# Mutating an antibody Fv against a WGR domain-containing protein

The target was a WGR domain-containing protein from Anaerolineaceae.

Target sequence: MHLPGERLCYNLSMLMIKFVPEQKMARFYEVHVQSTLLDSHAVVCTWGSIKNGYHRVRMIKTQSIDEAEKIAKRIIQKKTKKGYAEMGP

Starting Fv, numbered sequentially along each chain: VH: QVQLQQSGAELVRPGASVTLSCKASGYNITRGLMHWVKQTPVHGLEWIGTIIPIDDFTAYNQKFKGKAILTAGKSSSTAYMELRSLTSEDSAVYYCTGVTPYSVYWGQGTLVTVSA VL: DVVMTQTPLSLPVSLGDQASISCRSSQSVQSSYGNSYLHWYLQKPGQSPNLLIYKASNRASGVPDRFSGSGSGTDFTLKISRVEAEDLGVYFCSQSLGIIRTFGGGTKLEIK

Co-folded model of the target and the binder:
């Protein structure tokens, strides 16, 4: 979601995948930190089943880039404990 | 130890099809992604497509749509790529590359030669 | 798609020389943690590509410390401090930000 009157600056993203053999499913979770030139910052999370193409999006608006990065790190840590992992090269 | 063992070299005629295989040992391919890569002197390494064997999701480089078809045998831990309607432009070395959490593996490559 | 551009295409050297190879991506390959999903491979003659450097600057297991990677965002460099005969071959950068992989065109490191 773009804020009115602001220009988006794409800064950072991370994609994680979880393989769920019992459901014959691969799930993804993507986190990126989004900033605008007008000092608007957010953490954008996108997740779902890879095969379906269906996904959900959540945006967490923050007051600073530092806050956004801290939130992103916490989300990544939580998802890693649930079996999501970044893929190898 | 993880290995990706690819099928042997192919000498094929224009217009034919060929299916290449990539067998994983040391892990089952349902725990990762499998990419296929074409190598020629002119174009270097080109990503052909990806299969996620656990749910048969595929994504293709637009250049190779209709040329390549990716499938997988989950119980045999083997990925397959069919190359259709072969021309001399399809002569190349083809690699499978398996990607798991934090790791990457490459097969040894399969030479395909398309000759009249 | 993320386009990867390598320079130079050919890099003739004498053994013991320093070597430097550049890779530029058409868009940032940097993650939320600041890690860059930019990797370097060496393909020696007759072999498949072998991982040298992952996430811009981390040496893969068994890779000598004469190999170093640097850069962030869109501009990346691989350096070899003292080229040895076993270092000859073709170097590729690649990106893995998403599921799709794209590769640089390659740099052939060869003896003058």
């Amino acid at each position: 979601m773009h804020l009115p009157g602001e220009r988006l600056c794409y800064n950072l993203s991370m994609l994680m995948i979880k393989f769920v053999p019992e459901q014959k499913m691969a799930r993804f979770y993507e986190v990126h930190v989004q900033s605008t030139l007008l000092d608007s910052h957010a953490v954008v999370c996108t997740w779902g089943s890879i095969k379906n193409g269906y996904h959900r999006v959540r945006m967490i608006k923050t007051q600073s880039i530092d806050e956004a990065e801290k939130i992103a790190k916490r989300i990544i840590q939580k998802k890693t404990k649930k079996g999501y992992a970044e893929m190898g090269p | 130890q993880v290995q990706l063992q690819q099928s042997g070299a192919e000498l094929v005629r224009p217009g034919a099809s060929v299916t290449l295989s990539c067998k994983a040992s040391g892990y089952n391919i349902t725990r990762g992604l499998m990419h296929w890569v074409k190598q020629t002197p002119v174009h270097g390494l080109e990503w052909i497509g990806t299969i996620i064997p656990i749910d048969d999701f595929t994504a293709y480089n637009q250049k190779f749509k209709g040329k390549a078809i990716l499938t997988a045998g989950k119980s045999s831990s083997t990925a397959y790529m069919e190359l259709r309607s072969l021309t001399s432009e399809d002569s190349a070395v083809y690699y499978c590359t398996g990607v798991t959490p934090y790791s990457v593996y490459w097969g040894q490559g399969t030479l395909v030669t398309v000759s009249a | 798609d993320v386009v990867m551009t390598q320079t130079p295409l050919s890099l003739p050297v004498s053994l013991g020389d320093q070597a430097s190879i550049s890779c530029r991506s058409s868009q940032s390959v940097q993650s939320s943690y600041g890690n860059s999903y930019l990797h370097w491979y060496l393909q020696k003659p007759g072999q498949s590509p072998n991982l040298l450097i992952y996430k811009a600057s981390n040496r893969a297991s068994g890779v000598p410390d004469r190999f170093s990677g640097s850069g962030s965002g869109t501009d990346f460099t691989l350096k070899i401090s003292r080229v040895e005969a076993e270092d000859l071959g073709v170097y590729f950068c690649s990106q893995s930000l998403g599921i799709i992989r794209t590769f640089g065109g390659g740099t052939k490191l060869e003896i003058k």

All structures and binding changes below were computed by a model, and none was measured.

## Round 1: VH D55->S, VH T100->Y, VH S103->F

In the starting design, the first baseline, VH D55 lay against target K51 and hydrogen-bonded to it through its own backbone. VH T100 shared a backbone hydrogen bond with target G88, while VH S103 only grazed G88 and P89.

Had these mutations been adopted, the target would have been held far more weakly, by the prediction. The model could not place the variant reliably. Two new aromatic rings may have crowded CDR-H3, but no mutation could be singled out.

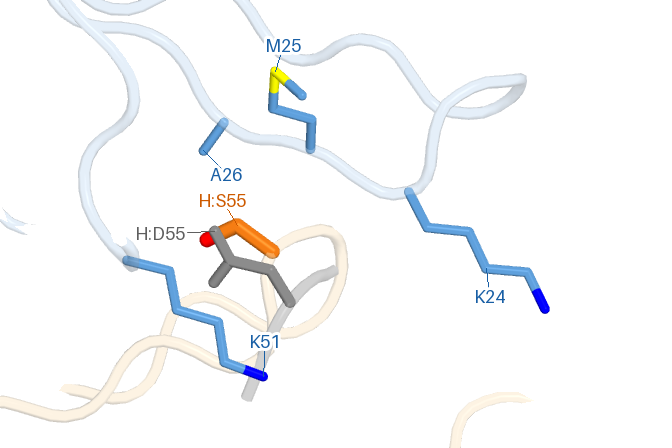
VH D55->S overlaid on the baseline pose, with the old side chain gray, the new one orange, and target K24, M25, A26 and K51 blue. Each close-up shows one of several predicted models, with close polar atoms joined by dashes; the description keeps to bonds found in a majority of the models.

## Round 2: VH D55->E

This mutation kept the negative charge beside target K51 and added one methylene. What it did, basically, was reduce predicted binding.

VH E55 reached target M25, A26, I50 and K51 and hydrogen-bonded to the A26 and K51 backbones, but VH F57 lost its contact with K51. The longer side chain probably gained its contacts at its neighbor's expense.

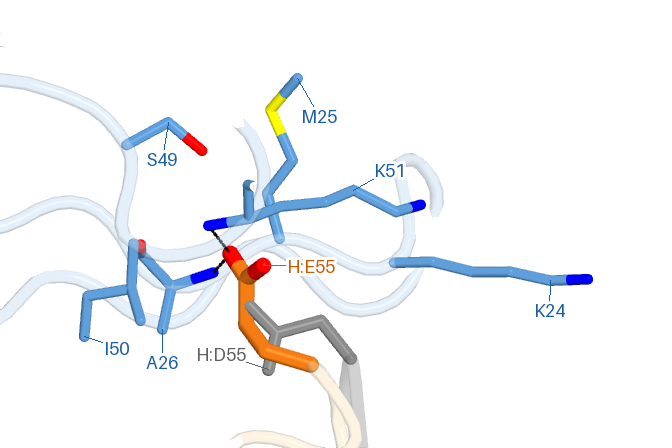
VH D55->E among target M25, A26, I50 and K51.

## Round 3: VH D55->Y, VL S32->A, VL R101->V

VH D55 sat against target K51. VL S32 touched target L12 and hydrogen-bonded to the S13 and V31 backbones, while VL R101 bonded to the backbone of target G88 and P89.

So here was the deal with this variant: it was predicted to bind far worse. No dependable pose emerged. Valine could not have replaced arginine's side-chain hydrogen bonds, which was one possible cause among several.

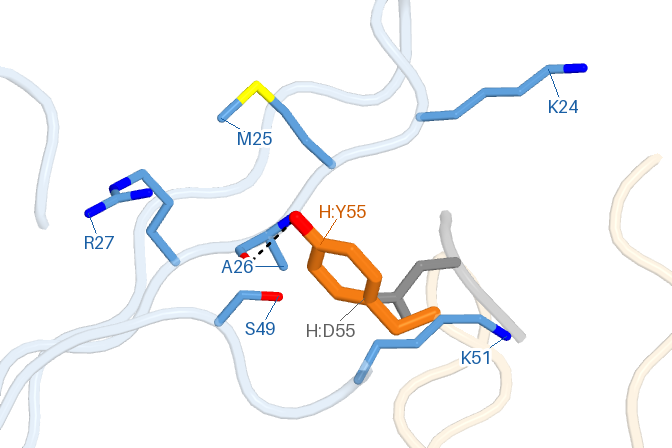
VH D55->Y near target K24, M25, A26 and K51.

## Round 4: VH D55->F, VH Y102->R, VL Q30->V

Besides the aspartate at target K51, this round replaced two residues that paired backbones with the target. VH Y102 bonded to target E86 and rested on A85 and E86; VL Q30 bonded to target S13 and leaned on L12.

Had the trio been kept, the expected hold on the target would have been far weaker. The modelled complex was too uncertain to show why.

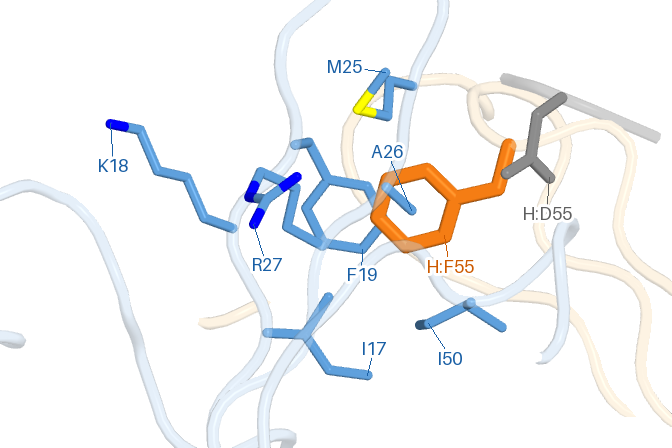
VH D55->F superimposed on the baseline pose near target F19, M25, A26 and I50.

## Round 5: VL S31->N

VL S31 only brushed target L12, S13 and M14. What the larger asparagine did, basically, was leave predicted binding about where it was, so the baseline stayed.

VL N31 skimmed the same residues, plus target E86. Such glancing contact apparently offered little to gain or lose.

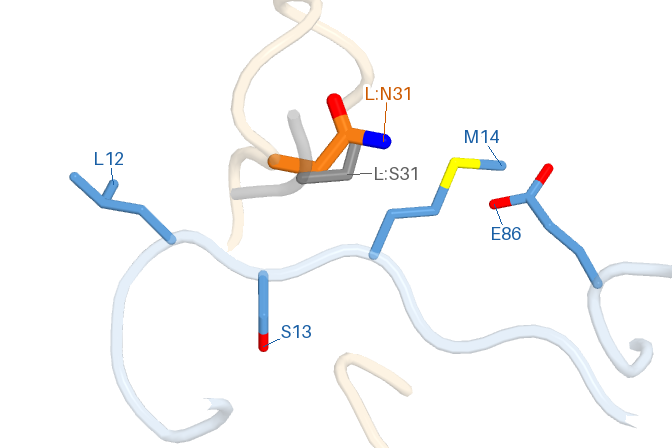
VL S31->N beside target L12, S13, M14 and E86.

## Round 6: VL Q30->V

Valine now replaced VL Q30 alone, at the contact with target L12 and the backbone bond to S13. The deal with this variant: it bound about the same in the model and was not kept.

VL V30 made only faint contact with target N11, L12 and S13. That suggested the glutamine's interactions were dispensable here, and that this mutation alone did not explain round 4.

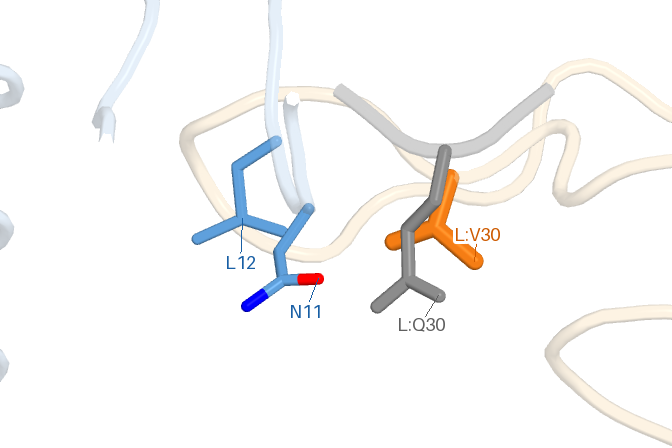
VL Q30->V next to target N11 and L12.

## Round 7: VH I52->W, VH V104->A, VL S96->D

VH I52 rested on target I50, while VH V104 and VL S96 both touched target P89. With these mutations adopted, the predicted grip would have been much weaker.

There was no trustworthy pose to inspect. Trimming a nonpolar contact and adding a charge beside the proline could both have been costly, as could the bulky tryptophan.

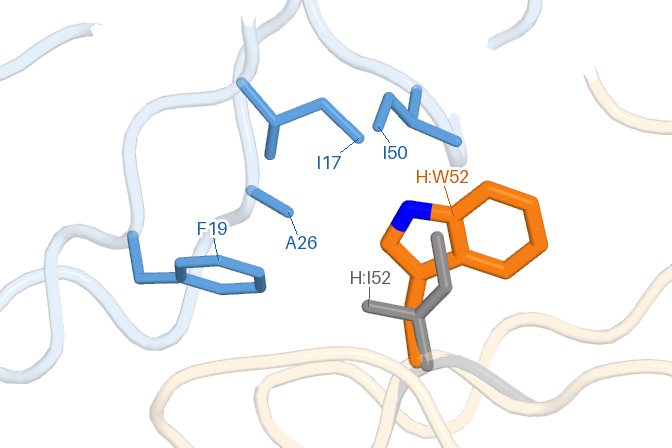
VH I52->W laid over the baseline pose, with target I17, F19, A26 and I50.

## Round 8: VH D55->N, VL S32->Y, VL K55->R

VH D55 contacted target K51, VL S32 bonded to the target backbone at S13 and V31, and VL K55 formed a salt bridge with target E86. What the combination did was cut predicted binding sharply.

The model settled on no clear arrangement. Tyrosine may have been too large for the serine's site, though the two more conservative swaps could not be cleared.

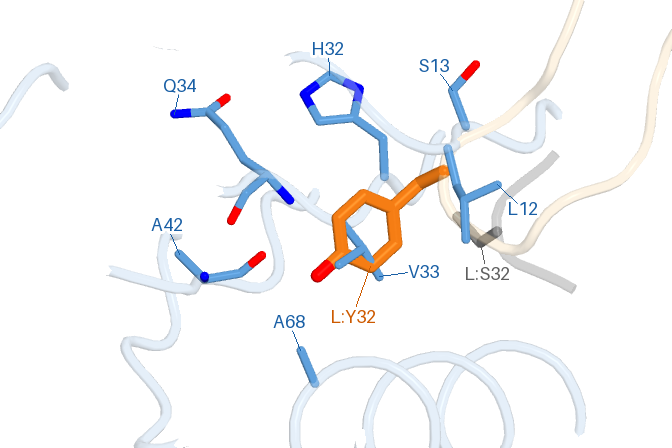
VL S32->Y overlaid on the baseline pose near target L12, S13, H32 and V33.

## Round 9: VH D55->I, VH S103->L, VL Q30->Y

Three polar residues became more hydrophobic: VH D55 at target K51, VH S103 at the fringe of target G88 and P89, and VL Q30 at target L12 and S13. Here was the deal: the variant was predicted to bind worse.

VH I55 spread across target M25, A26, I50 and K51, but VH I54 lost M25 and A26, and VH L33 lost target I17. VH L103 hardly reached the target, and VL Y30 kept L12 without the S13 bond. As in round 2, a new side chain at VH 55 may have displaced a neighbor.

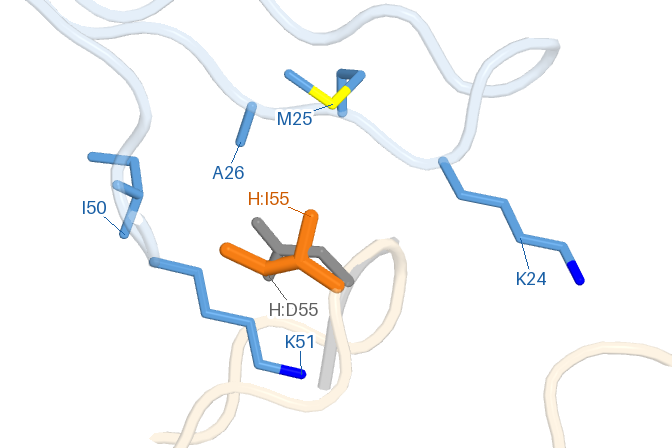
VH D55->I among target M25, A26, I50 and K51.

## Round 10: VH R31->L, VH I54->G, VH F57->R

VH R31 grazed target F19. VH I54 nestled among target F19, P21, K24, M25 and A26, and VH F57 covered target I50 and K51. Had this set been adopted, the modelled hold would have been far weaker.

No reliable pose was found. Plausibly, glycine left a hollow where isoleucine had been, and arginine brought an unwelcome positive charge toward K51.

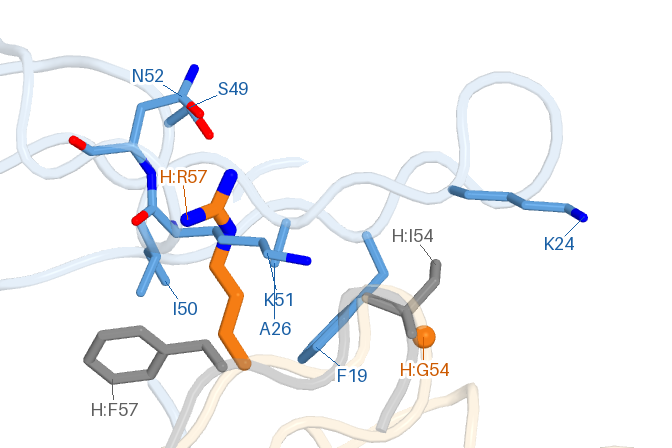
VH I54->G and VH F57->R placed on the baseline pose, with target F19, K24, I50 and K51.

## Round 11: VH L33->A, VL Y33->M, VL Y37->F

VH L33 met the hydrophobic target residues I17, F19 and M87. VL Y33 lay against target M14, K73 and I76, and VL Y37 hydrogen-bonded to target E86.

What these mutations did, basically, was lower computed binding steeply, leaving the pose uncertain. Alanine's short reach and phenylalanine's missing hydroxyl were both reasonable suspects, but neither was tested alone.

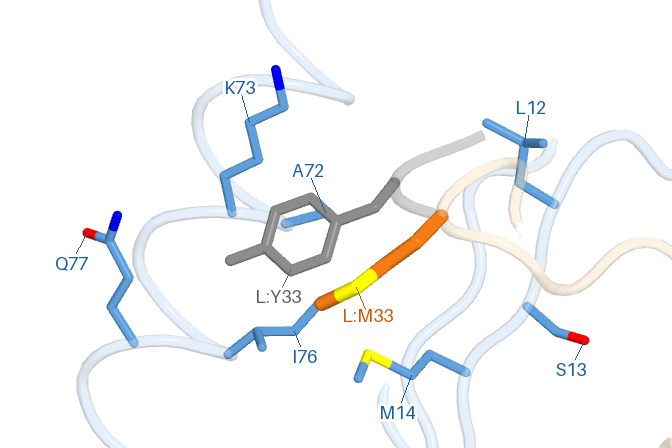
VL Y33->M superimposed on the baseline pose beside target M14, K73 and I76.

## Round 12: VH F57->N, VH V104->Y, VL R101->Q

VH F57 covered target I50 and K51, VH V104 touched target P89, and VL R101 bonded to the G88 and P89 backbone. The story with this variant was much poorer predicted binding.

Without a credible pose, the cause stayed open. As in round 7, the mutations could have disturbed the I50 and P89 sites at once.

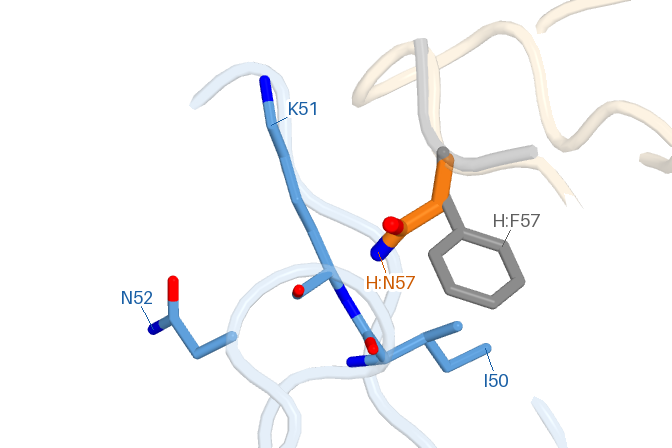
VH F57->N laid over the baseline pose near target I50, K51 and N52.

## Round 13: VH R31->W, VL Y33->V, VL H39->Y

VH R31 lightly touched target F19, VL Y33 spanned target M14, K73 and I76, and VL H39 bordered target P89. Had these gone forward, the target would have been held far more loosely, according to the model.

The pose shifted. VH W31 still only grazed F19, VL V33 retained just I76, and VL Y39 pressed on target G88 and P89. VH L33 lost target I17 and F19, and VH I54 also lost F19. Extra bulk near P89, reduced coverage of the target helix, or both may have moved the Fv.

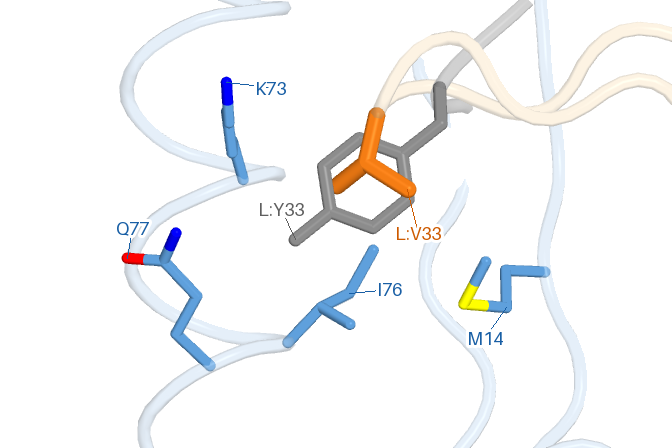
VL Y33->V facing target M14, K73, I76 and Q77.

## Round 14: VH G32->D, VH I54->V, VH T100->Y

VH G32 sat at the edge of target F19, VH I54 contacted the target patch from F19 to A26, and VH T100 paired backbones with target G88. What this set did was greatly reduce expected binding.

The pose was unresolved. A charge beside F19 might have hurt, and VH T100->Y had also featured in round 1's large drop, but that evidence was circumstantial.

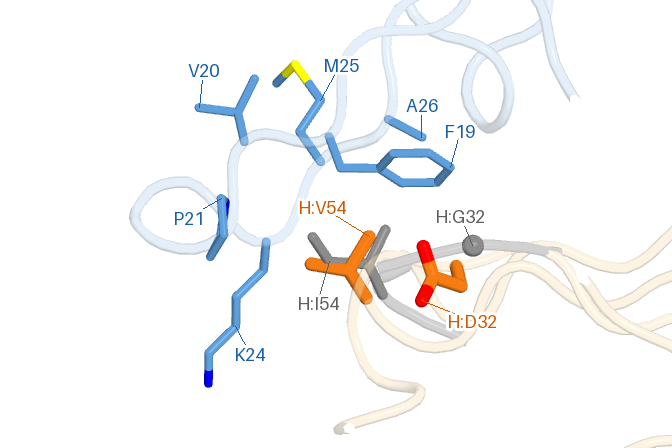
VH I54->V and VH G32->D overlaid on the baseline pose near target F19, P21 and K24.

## Round 15: VH V104->F

This mutation enlarged a small hydrophobic side chain resting on target P89. So here was the deal with phenylalanine: it bound worse in the prediction.

VH F104 still touched P89, and VH D55 gained a hydrogen bond to the target A26 backbone. However, VH L33 lost target I17 and F19, and VH I54 lost F19. Those losses matched round 13, suggesting that bulk beside P89 levered VH away from the hydrophobic patch.

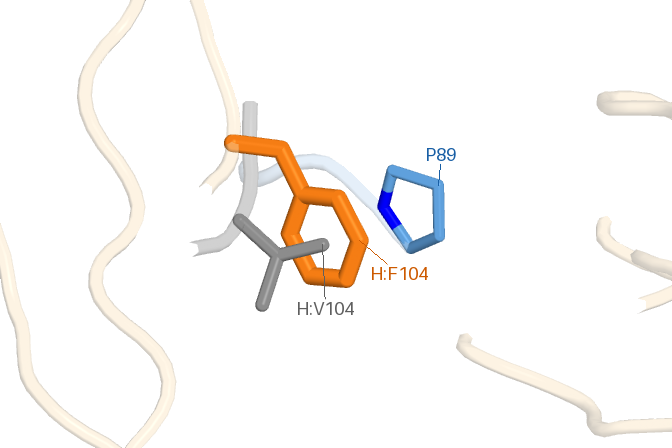
VH V104->F beside target P89.

## Round 16: VH I54->V, VL Q30->L, VL S31->N

VH I54 contacted target F19, P21, K24, M25 and A26. VL Q30 touched target L12 and bonded to S13, while VL S31 skimmed L12 through M14.

With these mutations adopted, the target was predicted to be held more tightly, and the variant became the baseline.

VH V54 kept its partners except F19, and VH R31 gained contact with target P21. VL L30 lay on L12 without the S13 bond, VL S32 added a bond to the S13 backbone, and VL N31 remained peripheral. Leucine may have suited the nonpolar L12, and valine may have let VH settle closer to P21. VL S31->N had been neutral alone, but the credit could not be divided.

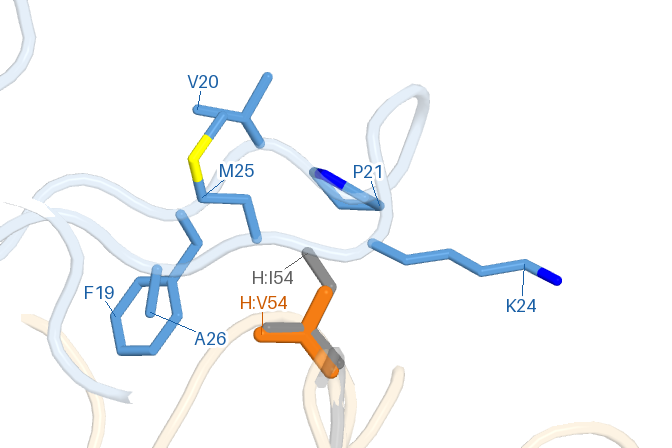
VH I54->V among target F19, P21, K24, M25 and A26.

## Round 17: VH D55->L

In the new baseline, VH D55 still touched and hydrogen-bonded to target K51. What leucine did, basically, was weaken predicted binding severely.

VH L55 contacted target M25, A26, I50 and K51 but lacked the hydrogen bond. VH V54 lost A26, VH P101 lost target M87, and VL S32 lost its bond to target V31. Since leucine roughly resembles aspartate in shape, polarity or charge probably mattered beside this lysine, along with the length effect suggested by round 2.

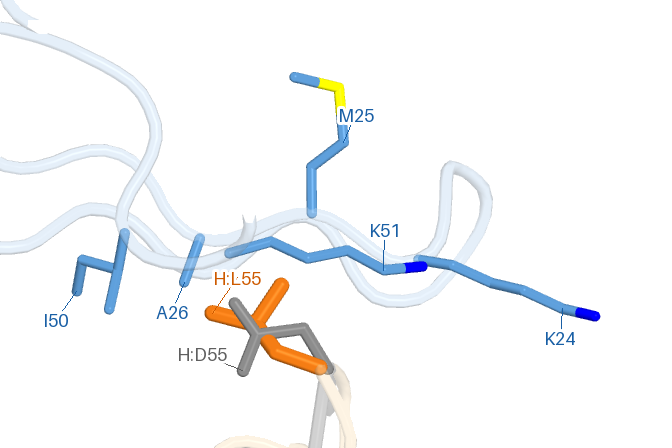
VH D55->L near target M25, A26, I50 and K51.

## Round 18: VL S32->V

VL S32 hydrogen-bonded to the target backbone at L12, S13 and V31, and valine removed its hydroxyl. Here was the deal with this variant: it was predicted to bind better, and it became the baseline.

VL V32 gave up those bonds and settled against target A72, K73 and I76, while VL L30 picked up a backbone bond to S13. A compact nonpolar group likely suited that helix face, with the neighboring backbone keeping the loop attached to the strand.

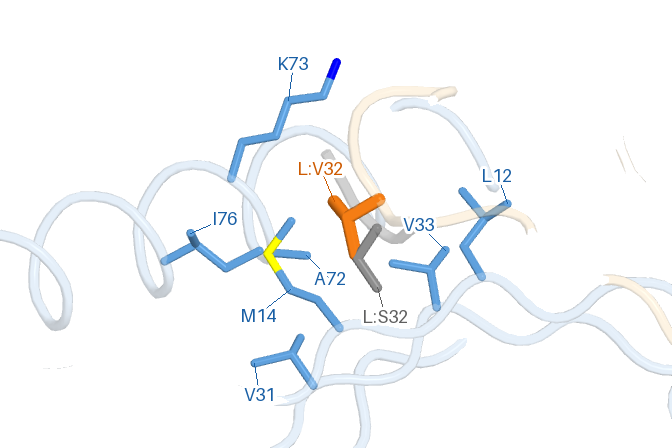
VL S32->V with target L12, V31, A72, K73 and I76.

## The final design and what this target wanted

The best design carried VH I54->V, VL Q30->L, VL S31->N and VL S32->V. Its predicted binding was far better than the start's, with a confidently modelled interface.

Final sequence: VH: QVQLQQSGAELVRPGASVTLSCKASGYNITRGLMHWVKQTPVHGLEWIGTIIPVDDFTAYNQKFKGKAILTAGKSSSTAYMELRSLTSEDSAVYYCTGVTPYSVYWGQGTLVTVSA VL: DVVMTQTPLSLPVSLGDQASISCRSSQSVLNVYGNSYLHWYLQKPGQSPNLLIYKASNRASGVPDRFSGSGSGTDFTLKISRVEAEDLGVYFCSQSLGIIRTFGGGTKLEIK

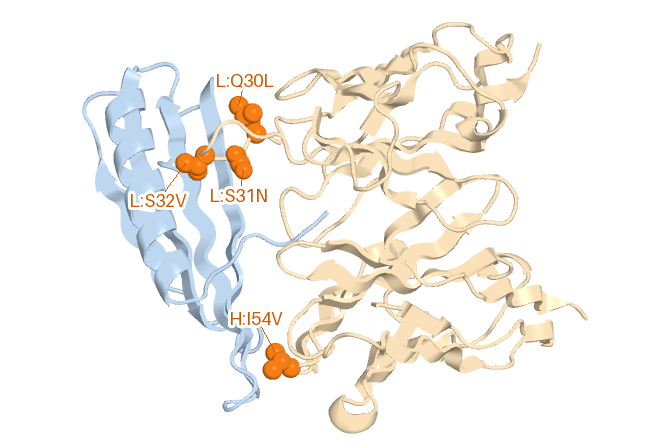
The whole final complex, with the target pale blue, the binder pale orange, and side chains that differ from the start as orange spheres.

The predictions favored hydrophobic coverage from VH: L33 on target I17, F19 and M87, V54 around target P21 and A26, and I52 and F57 on target I50. At VH 55 they favored the short, acidic aspartate, which in the final model bonded to target A26 and K51. Every variant replacing it fared worse, although only glutamate and leucine were tested alone.

Along the target's tail, the favored design kept VH V99 and P101 against M87, VH T100 and VL R101 bonded to the backbone, and VL N31, Y37 and K55 as polar partners for E86. Target P89 sat among VH V104 and VL H39, L51 and S96. In CDR-L1, the predictions favored nonpolar surfaces, with VL L30 on target L12 and VL V32 and Y33 on the helix around target I76.

They disfavored larger aromatic rings around target P89, changes that pulled VH L33 off its patch, and new contacts at VH 55 that came at a neighbor's expense.